# Reworking a minibinder for a PepSY-like domain protein, variant by variant

The target is the beta-lactamase-inhibitor-like PepSY-like domain-containing protein from Allomuricauda; the sequence shown may be one domain of it.

Target sequence: MSIMKNLIIVLLLIGSSAQAYAQDVFFKAKLDAEEVPAAIVEAVEKDFPGFSVTEYAAIPLEVVDEEVFVDTTKKPGSEYDTYQLVLTQGNDRYLDATYKVDGELLSTVEHLKNVTPPARVRNSVAEMYPGWTIEKDAFKMVHYEGKKAKERYKLVLGKDDKKMKVFTDENGKILKVS

Starting binder: QNLNGPVDEFEFFDLQDDIYDYYPEPPDEIRARLRFLLLVPKQPGAGAYFEDLRRDFEEWRRENQ

Structure prediction before any mutation:
Amino acid sequence: MSIMKNLIIVLLLIGSSAQAYAQDVFFKAKLDAEEVPAAIVEAVEKDFPGFSVTEYAAIPLEVVDEEVFVDTTKKPGSEYDTYQLVLTQGNDRYLDATYKVDGELLSTVEHLKNVTPPARVRNSVAEMYPGWTIEKDAFKMVHYEGKKAKERYKLVLGKDDKKMKVFTDENGKILKVS
Amino acid sequence: QNLNGPVDEFEFFDLQDDIYDYYPEPPDEIRARLRFLLLVPKQPGAGAYFEDLRRDFEEWRRENQ
């Protein structure tokens, strides 16, 4: 009876850490370079010249209704069909590239800091929030194979001692304010 | 962020941007958590996983100010 109670308590404590465990079981977050298929190594050099690959990961993925999920039907540690690479160029630009085992590029996510937003973004924000100044900005691009790239700007605005955050698309459409 | 729903795109962008402002090279654990959420933002439990990451980062930031 006490052994079973202790086992249940341990399983509940393990369950409360489930996010870290699930990540380790299905998402091998740190591969050695030797574990990356040669086709992917070759493709990344061709697709992203001038970038350095700093990290490798593997995850079994499935696509359902244009959304991506972990394929939990595959055994952890078995063969993976998708790999994620982290690429860097300098301190301000990083990129996550997701590849199939055969070297096909499935998606790209790019994040830049300290970019100058396009005029259409700057003008849209100036028109909506007169008197506010853009103090910081960041850019994110997400591109899934076969789809148009999605571009997003985060702008930190200041006026006197007040701050706000504005998120826009590439055309300056205001998507969220906080 | 709704704990029972998917990761909100703008809250994730905001957190990711904030982390890279304070960490030119984030610790391996933080980077792995960000990359997992990037890949599968609609995975069941992703919202709670995101809030755990946000909480841990905010605690770290507070302790290292």

Structures and outcomes alike are computed, not measured: each effect below is read from a predicted structure, judged at the binding interface.

## p.Glu11Leu

What is the effect of p.Glu11Leu on binding to the target? Strongly negative, by prediction, compared with the reference, which is the best design so far and here the starting binder. Residue 11 sits on the binder's first helix, where Glu11 forms a salt bridge with the target's Lys176. Leu11 has only a slight contact with that lysine, and the modelled pose shifts. The likely reason is charge: leucine has none to offer a lysine. The reference stays as it was.

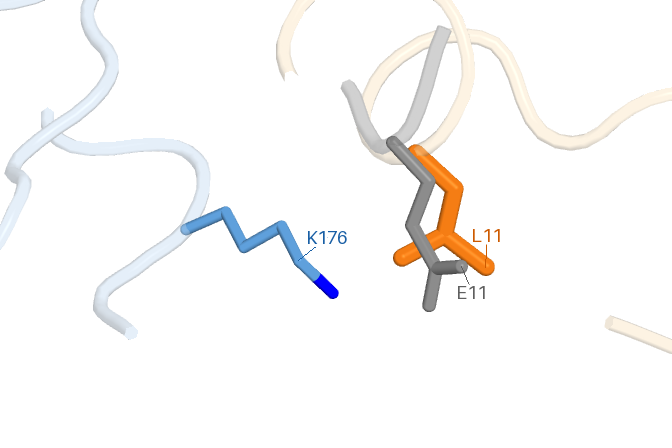
p.Glu11Leu in close-up, with the old side chain in gray, the new one in orange and the target's Lys176 in blue. Only one of the repeated predictions is pictured each time, with dashes for its possible hydrogen bonds; the text goes by what most predictions agree on, which may be fewer bonds.

## p.Asp14Arg

Does p.Asp14Arg favour binding or disfavour it? The prediction is that it disfavours it, by a large margin. Asp14, also on helix 1, forms salt bridges with the target's Lys154 and Lys165 and lies against Lys165 and Phe167. For Arg14 the model settles on no clear position. Swapping a negative side chain for a positive one beside two lysines probably replaces attraction with repulsion. The starting binder remains the reference.

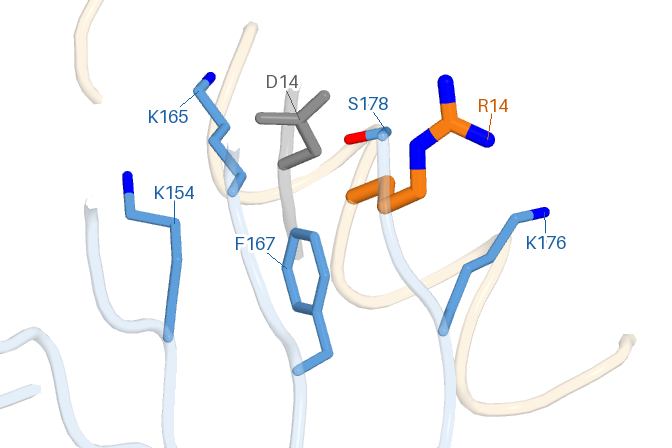
p.Asp14Arg in close-up, with the target's Lys154, Lys165, Phe167, Lys176 and Ser178.

## p.Phe10Thr

How does the p.Phe10Thr variant bind the target compared with the reference? It is predicted to bind more weakly. On helix 1, Phe10 rests against the target's Arg152, Phe167, Leu175 and Lys176. Thr10 keeps Phe167 and Lys176 but loses the other two, and the pose shifts. Threonine is smaller and has no aromatic ring, so it probably covers too little of this surface. The substitution is dropped.

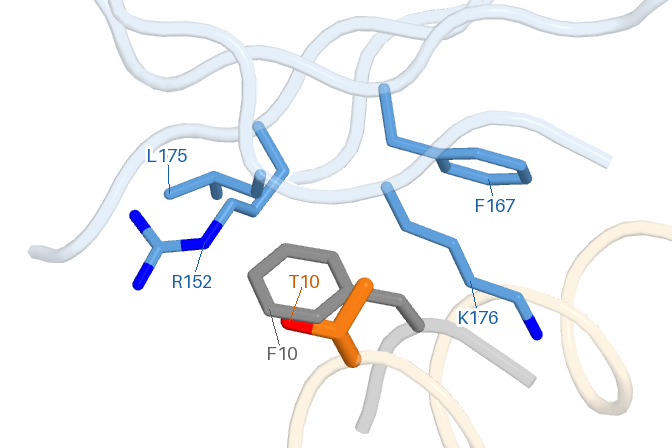
p.Phe10Thr in close-up, with the target's Arg152, Phe167, Leu175 and Lys176.

## p.Glu9Gln with p.Arg35Trp

What happens to binding when the binder carries p.Glu9Gln and p.Arg35Trp together? It probably deteriorates, and badly. Glu9, on helix 1, forms a salt bridge with the target's Arg152. Arg35, on helix 2, forms one with Glu55, hydrogen-bonds through its side chain to Gln84 and the backbone of Ala29, and lies against Phe27, Gln84 and Val86. Neither replacement has a well-defined position in the model. Both substitutions remove a charge that was paired with an opposite one, which may be the cause, but the variant cannot say which matters more. The reference is unchanged.

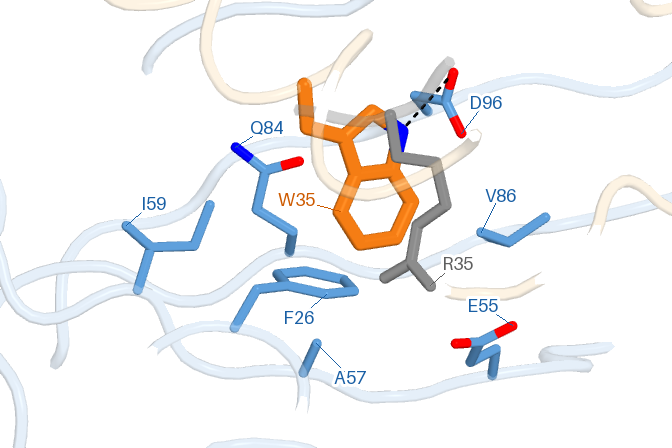
p.Arg35Trp in close-up, with the target's Phe26, Glu55, Ala57, Ile59, Gln84, Val86 and Asp96.

## p.Leu39Gln

Does p.Leu39Gln hurt or help the binder's binding to the target? It helps, according to the prediction. Leu39, on helix 2, lies against the target's Phe27, Ile59 and Gln84. Gln39 gives up Phe27 and Ile59, but sits against Leu61 and Gln84 and gains a hydrogen bond to Thr98. Glutamine's polar amide probably suits the polar Gln84 and Thr98 better than leucine did. Elsewhere, the binder's Gln16 and Asp17 gain hydrogen bonds to Lys140 and His111. This substitution is carried forward, and the design holding it becomes the reference.

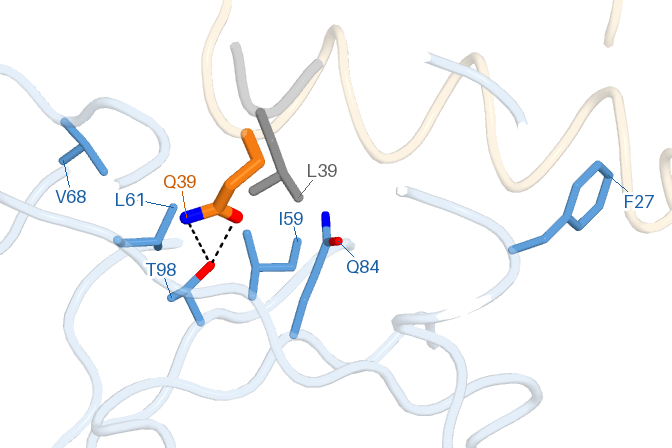
p.Leu39Gln in close-up, with the target's Phe27, Ile59, Leu61, Val68, Gln84 and Thr98.

## p.Arg35Glu with p.Glu63Val

What impact do p.Arg35Glu and p.Glu63Val have on the binding strength of this binder? Predicted binding strength is about unaffected. Arg35 now pairs with the target's Glu55, lies against Ala57 and Gln84, and hydrogen-bonds to Gln84 through its backbone. Glu35 keeps that backbone bond and touches Val86, but brings its negative charge close to Glu55 and Asp96. Residue 63, on helix 3, has no steady target contact before or after. A loss might be expected from the like charges, and the contacts don't explain why none appears. The reference stays.

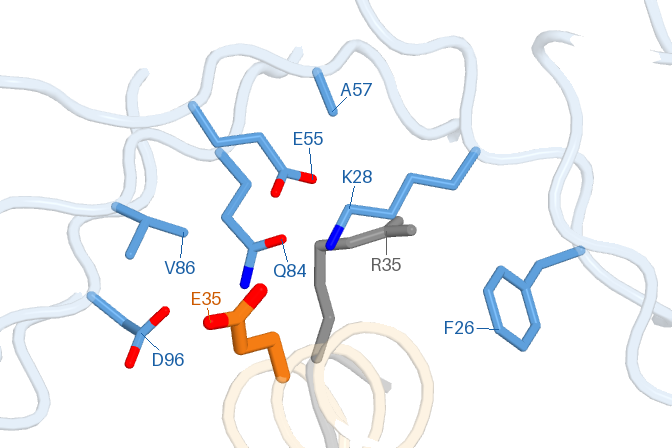
p.Arg35Glu in close-up, with the target's Phe26, Lys28, Glu55, Ala57, Gln84, Val86 and Asp96.

## p.Asp14Gln

What is the effect of p.Asp14Gln? Negative, and by a wide predicted margin. The reference still has Asp14 paired with the target's Lys154 and Lys165. Glutamine is polar but uncharged, and the model finds no reliable position for it. As with arginine here, the loss of the negative charge between two lysines is the probable reason. Asp14 is kept.

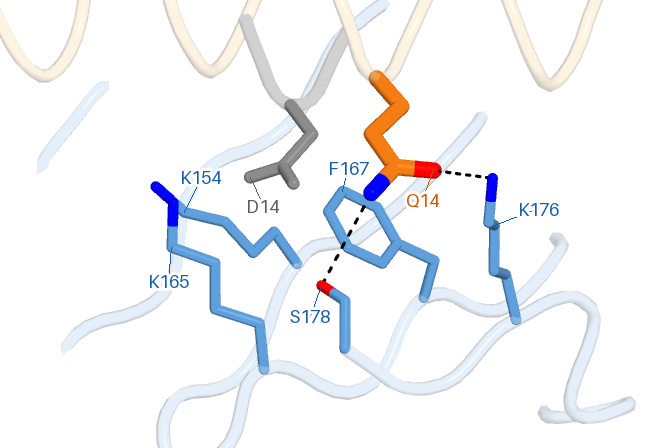
p.Asp14Gln in close-up, with the target's Lys154, Lys165, Phe167, Lys176 and Ser178.

## p.Ile30Lys with p.Val40Arg

Do p.Ile30Lys and p.Val40Arg, made together, favour binding or disfavour it? They are predicted to disfavour it. Both residues are on helix 2. Residue 30 has no steady target contact in either version. Val40 lies against the target's Val68, Phe69 and Val70, whereas Arg40 keeps only Val70, and the pose shifts. A charged side chain is probably a poor match for this nonpolar stretch, though the two substitutions were not separated. Neither is carried forward.

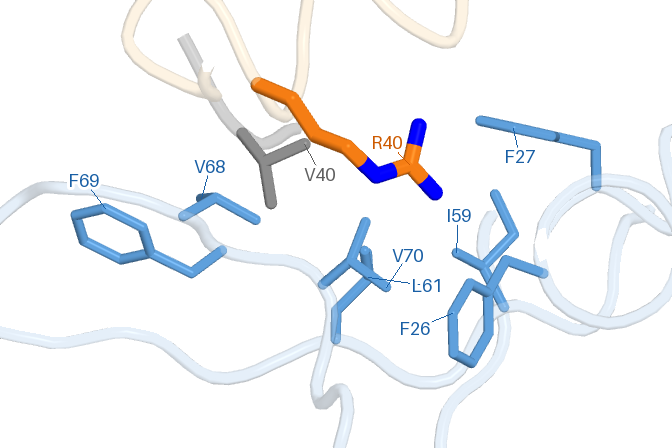
p.Val40Arg in close-up, with the target's Phe26, Phe27, Ile59, Leu61, Val68, Phe69 and Val70.

## p.Arg35Lys

How does the p.Arg35Lys variant bind compared with the reference? More weakly, by prediction. Lys35 keeps the positive charge and the salt bridge with the target's Glu55. It also touches Phe26 and Val86 and hydrogen-bonds to Gln84 through its side chain, but the backbone bond to Gln84 and the contact with Ala57 are gone. The missing backbone bond may matter, since the Glu35 variant kept it and held level, but that is a tentative reading. Arg35 stays in the reference.

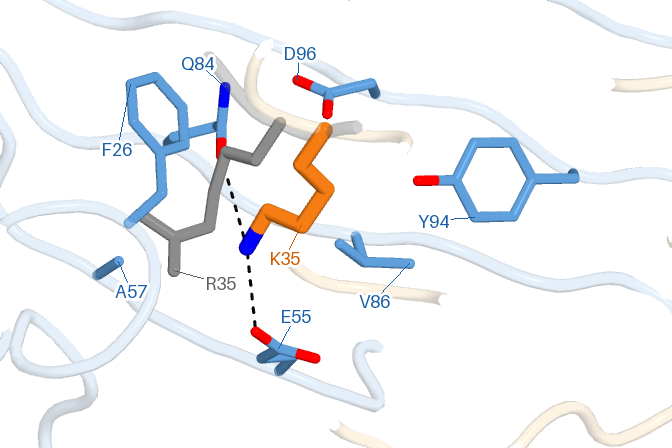
p.Arg35Lys in close-up, with the target's Phe26, Glu55, Ala57, Gln84, Val86, Tyr94 and Asp96.

## p.Phe13Asn

What happens to binding when the binder carries p.Phe13Asn? It probably deteriorates, by a large amount. Phe13, on helix 1, touches more of the target than any other binder residue: His111, Ala138, Phe139, Lys140, Arg152, Tyr153, Lys154 and Phe167. Asn13 touches only Met141, and the pose shifts. A small polar side chain probably cannot fill the space of a large aromatic one. The reference is unchanged.

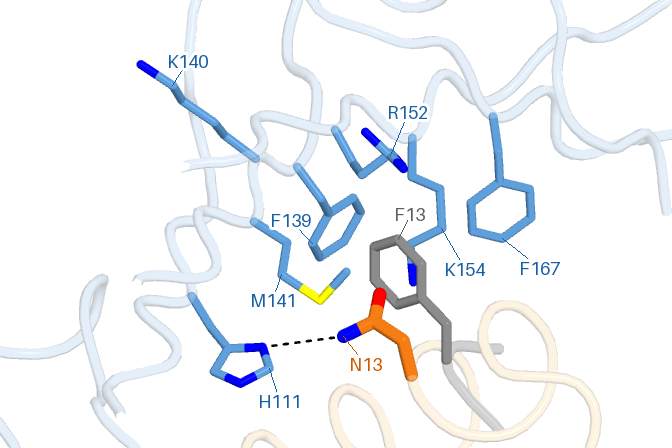
p.Phe13Asn in close-up, with the target's His111, Phe139, Lys140, Met141, Arg152, Lys154 and Phe167.

## p.Leu38Met with p.Gln39Glu

Do p.Leu38Met and p.Gln39Glu hurt or help binding to the target? Together they hurt it, the prediction says. On helix 2, Leu38 makes only slight contact with the target's Asp96, Val109 and Lys140, and Met38 rests more firmly on the first two. Glu39 keeps hydrogen bonds to Gln84 and Thr98 but loses Leu61. A charged group may sit less comfortably than a neutral amide near that leucine, but the pair was tried only together. Leu38 and Gln39 remain.

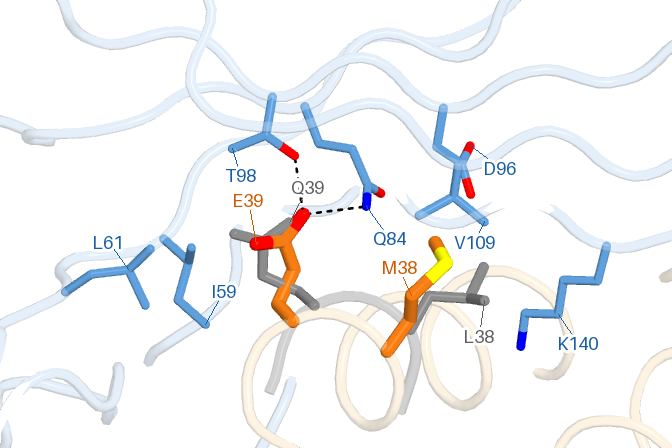
p.Leu38Met and p.Gln39Glu in close-up, with the target's Ile59, Leu61, Gln84, Asp96, Thr98, Val109 and Lys140.

## p.Glu11Lys

What is the impact of p.Glu11Lys on the binding strength of this binder? Predicted binding strength decreases sharply. In the current reference Glu11 has only a slight contact with the target's Lys176; Lys11 has no steady contact at all, and the pose shifts. Two lysines repel each other, which probably contributes. Like the leucine variant, this one lacks the negative charge facing Lys176. The reference keeps Glu11.

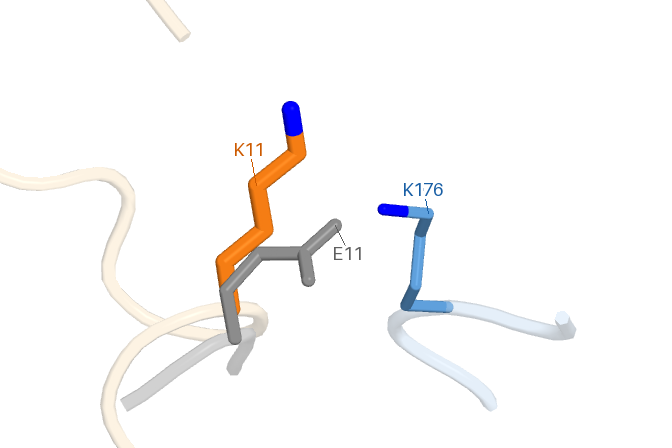
p.Glu11Lys in close-up, with the target's Lys176.

## p.Glu29Asp

What is the effect of p.Glu29Asp? Positive, by prediction. Residue 29 is on helix 2 and has no steady target contact before or after. Aspartate keeps the negative charge on a shorter side chain. The pose shifts: Asp17 gains a backbone hydrogen bond to the target's Lys113, Tyr23 meets Tyr94, and Gln39 reaches Ile59, while Asp17 no longer lies against Lys154. Nothing at position 29 itself explains the gain. The substitution is carried forward, giving a new reference.

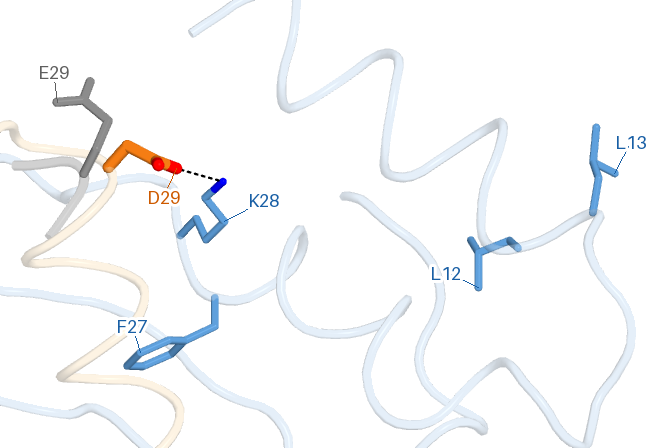
p.Glu29Asp in close-up, with the target's Leu12, Leu13, Phe27 and Lys28.

## p.Asp14Tyr

Does p.Asp14Tyr favour binding or disfavour it? It is predicted to disfavour it. Tyr14 still lies against the target's Lys165 and hydrogen-bonds to it, but both salt bridges, to Lys154 and Lys165, are lost. So is the one between the binder's Asp8 and Lys176. Tyrosine can form a hydrogen bond but is normally uncharged, so it probably cannot make up for aspartate next to two lysines. Asp14 stays.

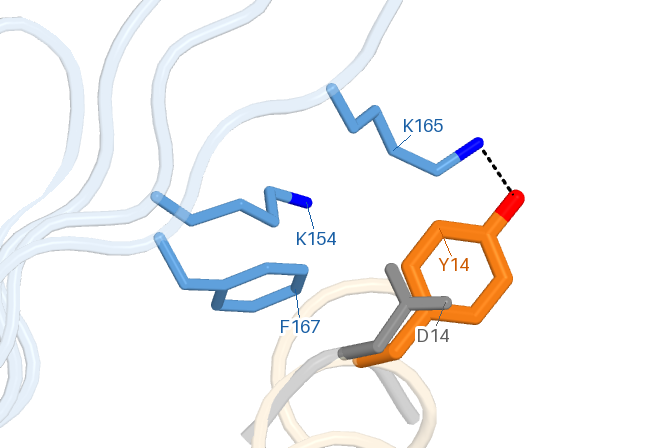
p.Asp14Tyr in close-up, with the target's Lys154, Lys165 and Phe167.

## p.Phe36Ile with p.Leu37Asp

How does the variant with p.Phe36Ile and p.Leu37Asp bind compared with the reference? It is expected to bind more weakly. On helix 2, Phe36 lies against the target's Phe27, Ile59 and Val70; Ile36 keeps only Ile59. Leu37 has no steady contact, while Asp37 gains a salt bridge with Lys140. Even so, Gln16 and Asp17 lose their hydrogen bonds to His111. Isoleucine's smaller, non-aromatic side chain may leave part of the nonpolar surface uncovered, though the two effects cannot be told apart. Both substitutions are dropped.

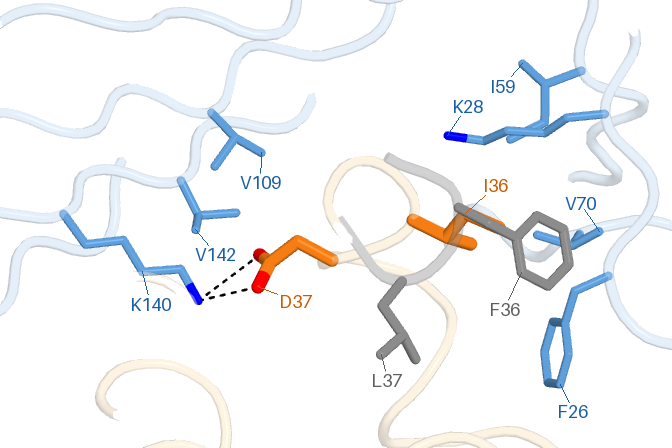
p.Phe36Ile and p.Leu37Asp in close-up, with the target's Phe26, Lys28, Ile59, Val70, Val109, Lys140 and Val142.

## p.Pro26Leu with p.Pro41Ser

What happens to binding when the binder carries p.Pro26Leu and p.Pro41Ser? It probably improves. Both residues are in loops. Residue 26 has no steady target contact in either version, and Pro41's slight touch on the target's Tyr144 disappears with Ser41. Elsewhere the changes are mixed: Asp17 meets Lys154, Tyr23 meets Val86 and Arg31 lies against Glu55, but Asp8 loses its salt bridge with Lys176 and Gln16 its hydrogen bond to His111. The contacts don't account for the gain, nor show which substitution brings it. Both are carried forward.

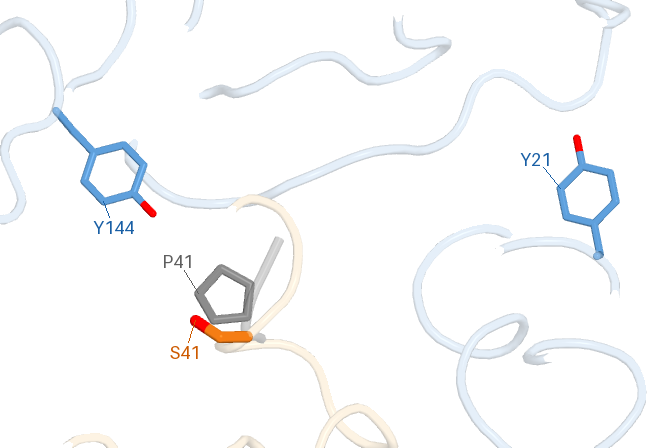
p.Pro41Ser in close-up, with the target's Tyr21 and Tyr144.

## The resulting design

The best design carries p.Leu39Gln, p.Glu29Asp, p.Pro26Leu and p.Pro41Ser, and is predicted to bind far better than the starting binder.

Final binder: QNLNGPVDEFEFFDLQDDIYDYYPELPDDIRARLRFLLQVSKQPGAGAYFEDLRRDFEEWRRENQ

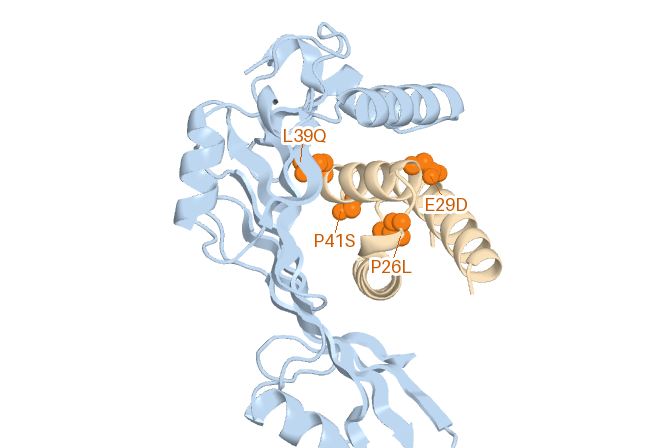
The whole final complex, with the target in pale blue, the binder in pale orange and the side chains that differ from the start as orange spheres.

## What this target wants from a binder

The predictions favour a first helix that combines aromatic and negative side chains. Phe13 and Phe10 cover a surface where the target's Phe167 lies among positive residues, and smaller polar replacements lose ground at both. Asp14 faces Lys154 and Lys165, and arginine, glutamine and tyrosine all fall short there. A negative residue is also favoured at position 11, although Glu11's own contact is slight. Asp17 pairs with Lys113 and Lys154 in the final model, but no substitution tests it.

On helix 2, a neutral polar side chain is favoured at position 39, near Gln84 and Thr98. Arginine at 35 is preferred to lysine, yet glutamate held level when paired with a change at 63, so charge alone doesn't settle that position. Nonpolar side chains look preferable at 36 and 40, with some doubt because both were changed alongside a neighbour.

What to avoid, on these predictions, is positive charge facing the target's lysines, and small polar residues where an aromatic ring is buried. Positions 26, 29 and 41 add a caution: predicted gains can also come from residues with little or no contact with the target, for reasons the contacts don't reveal.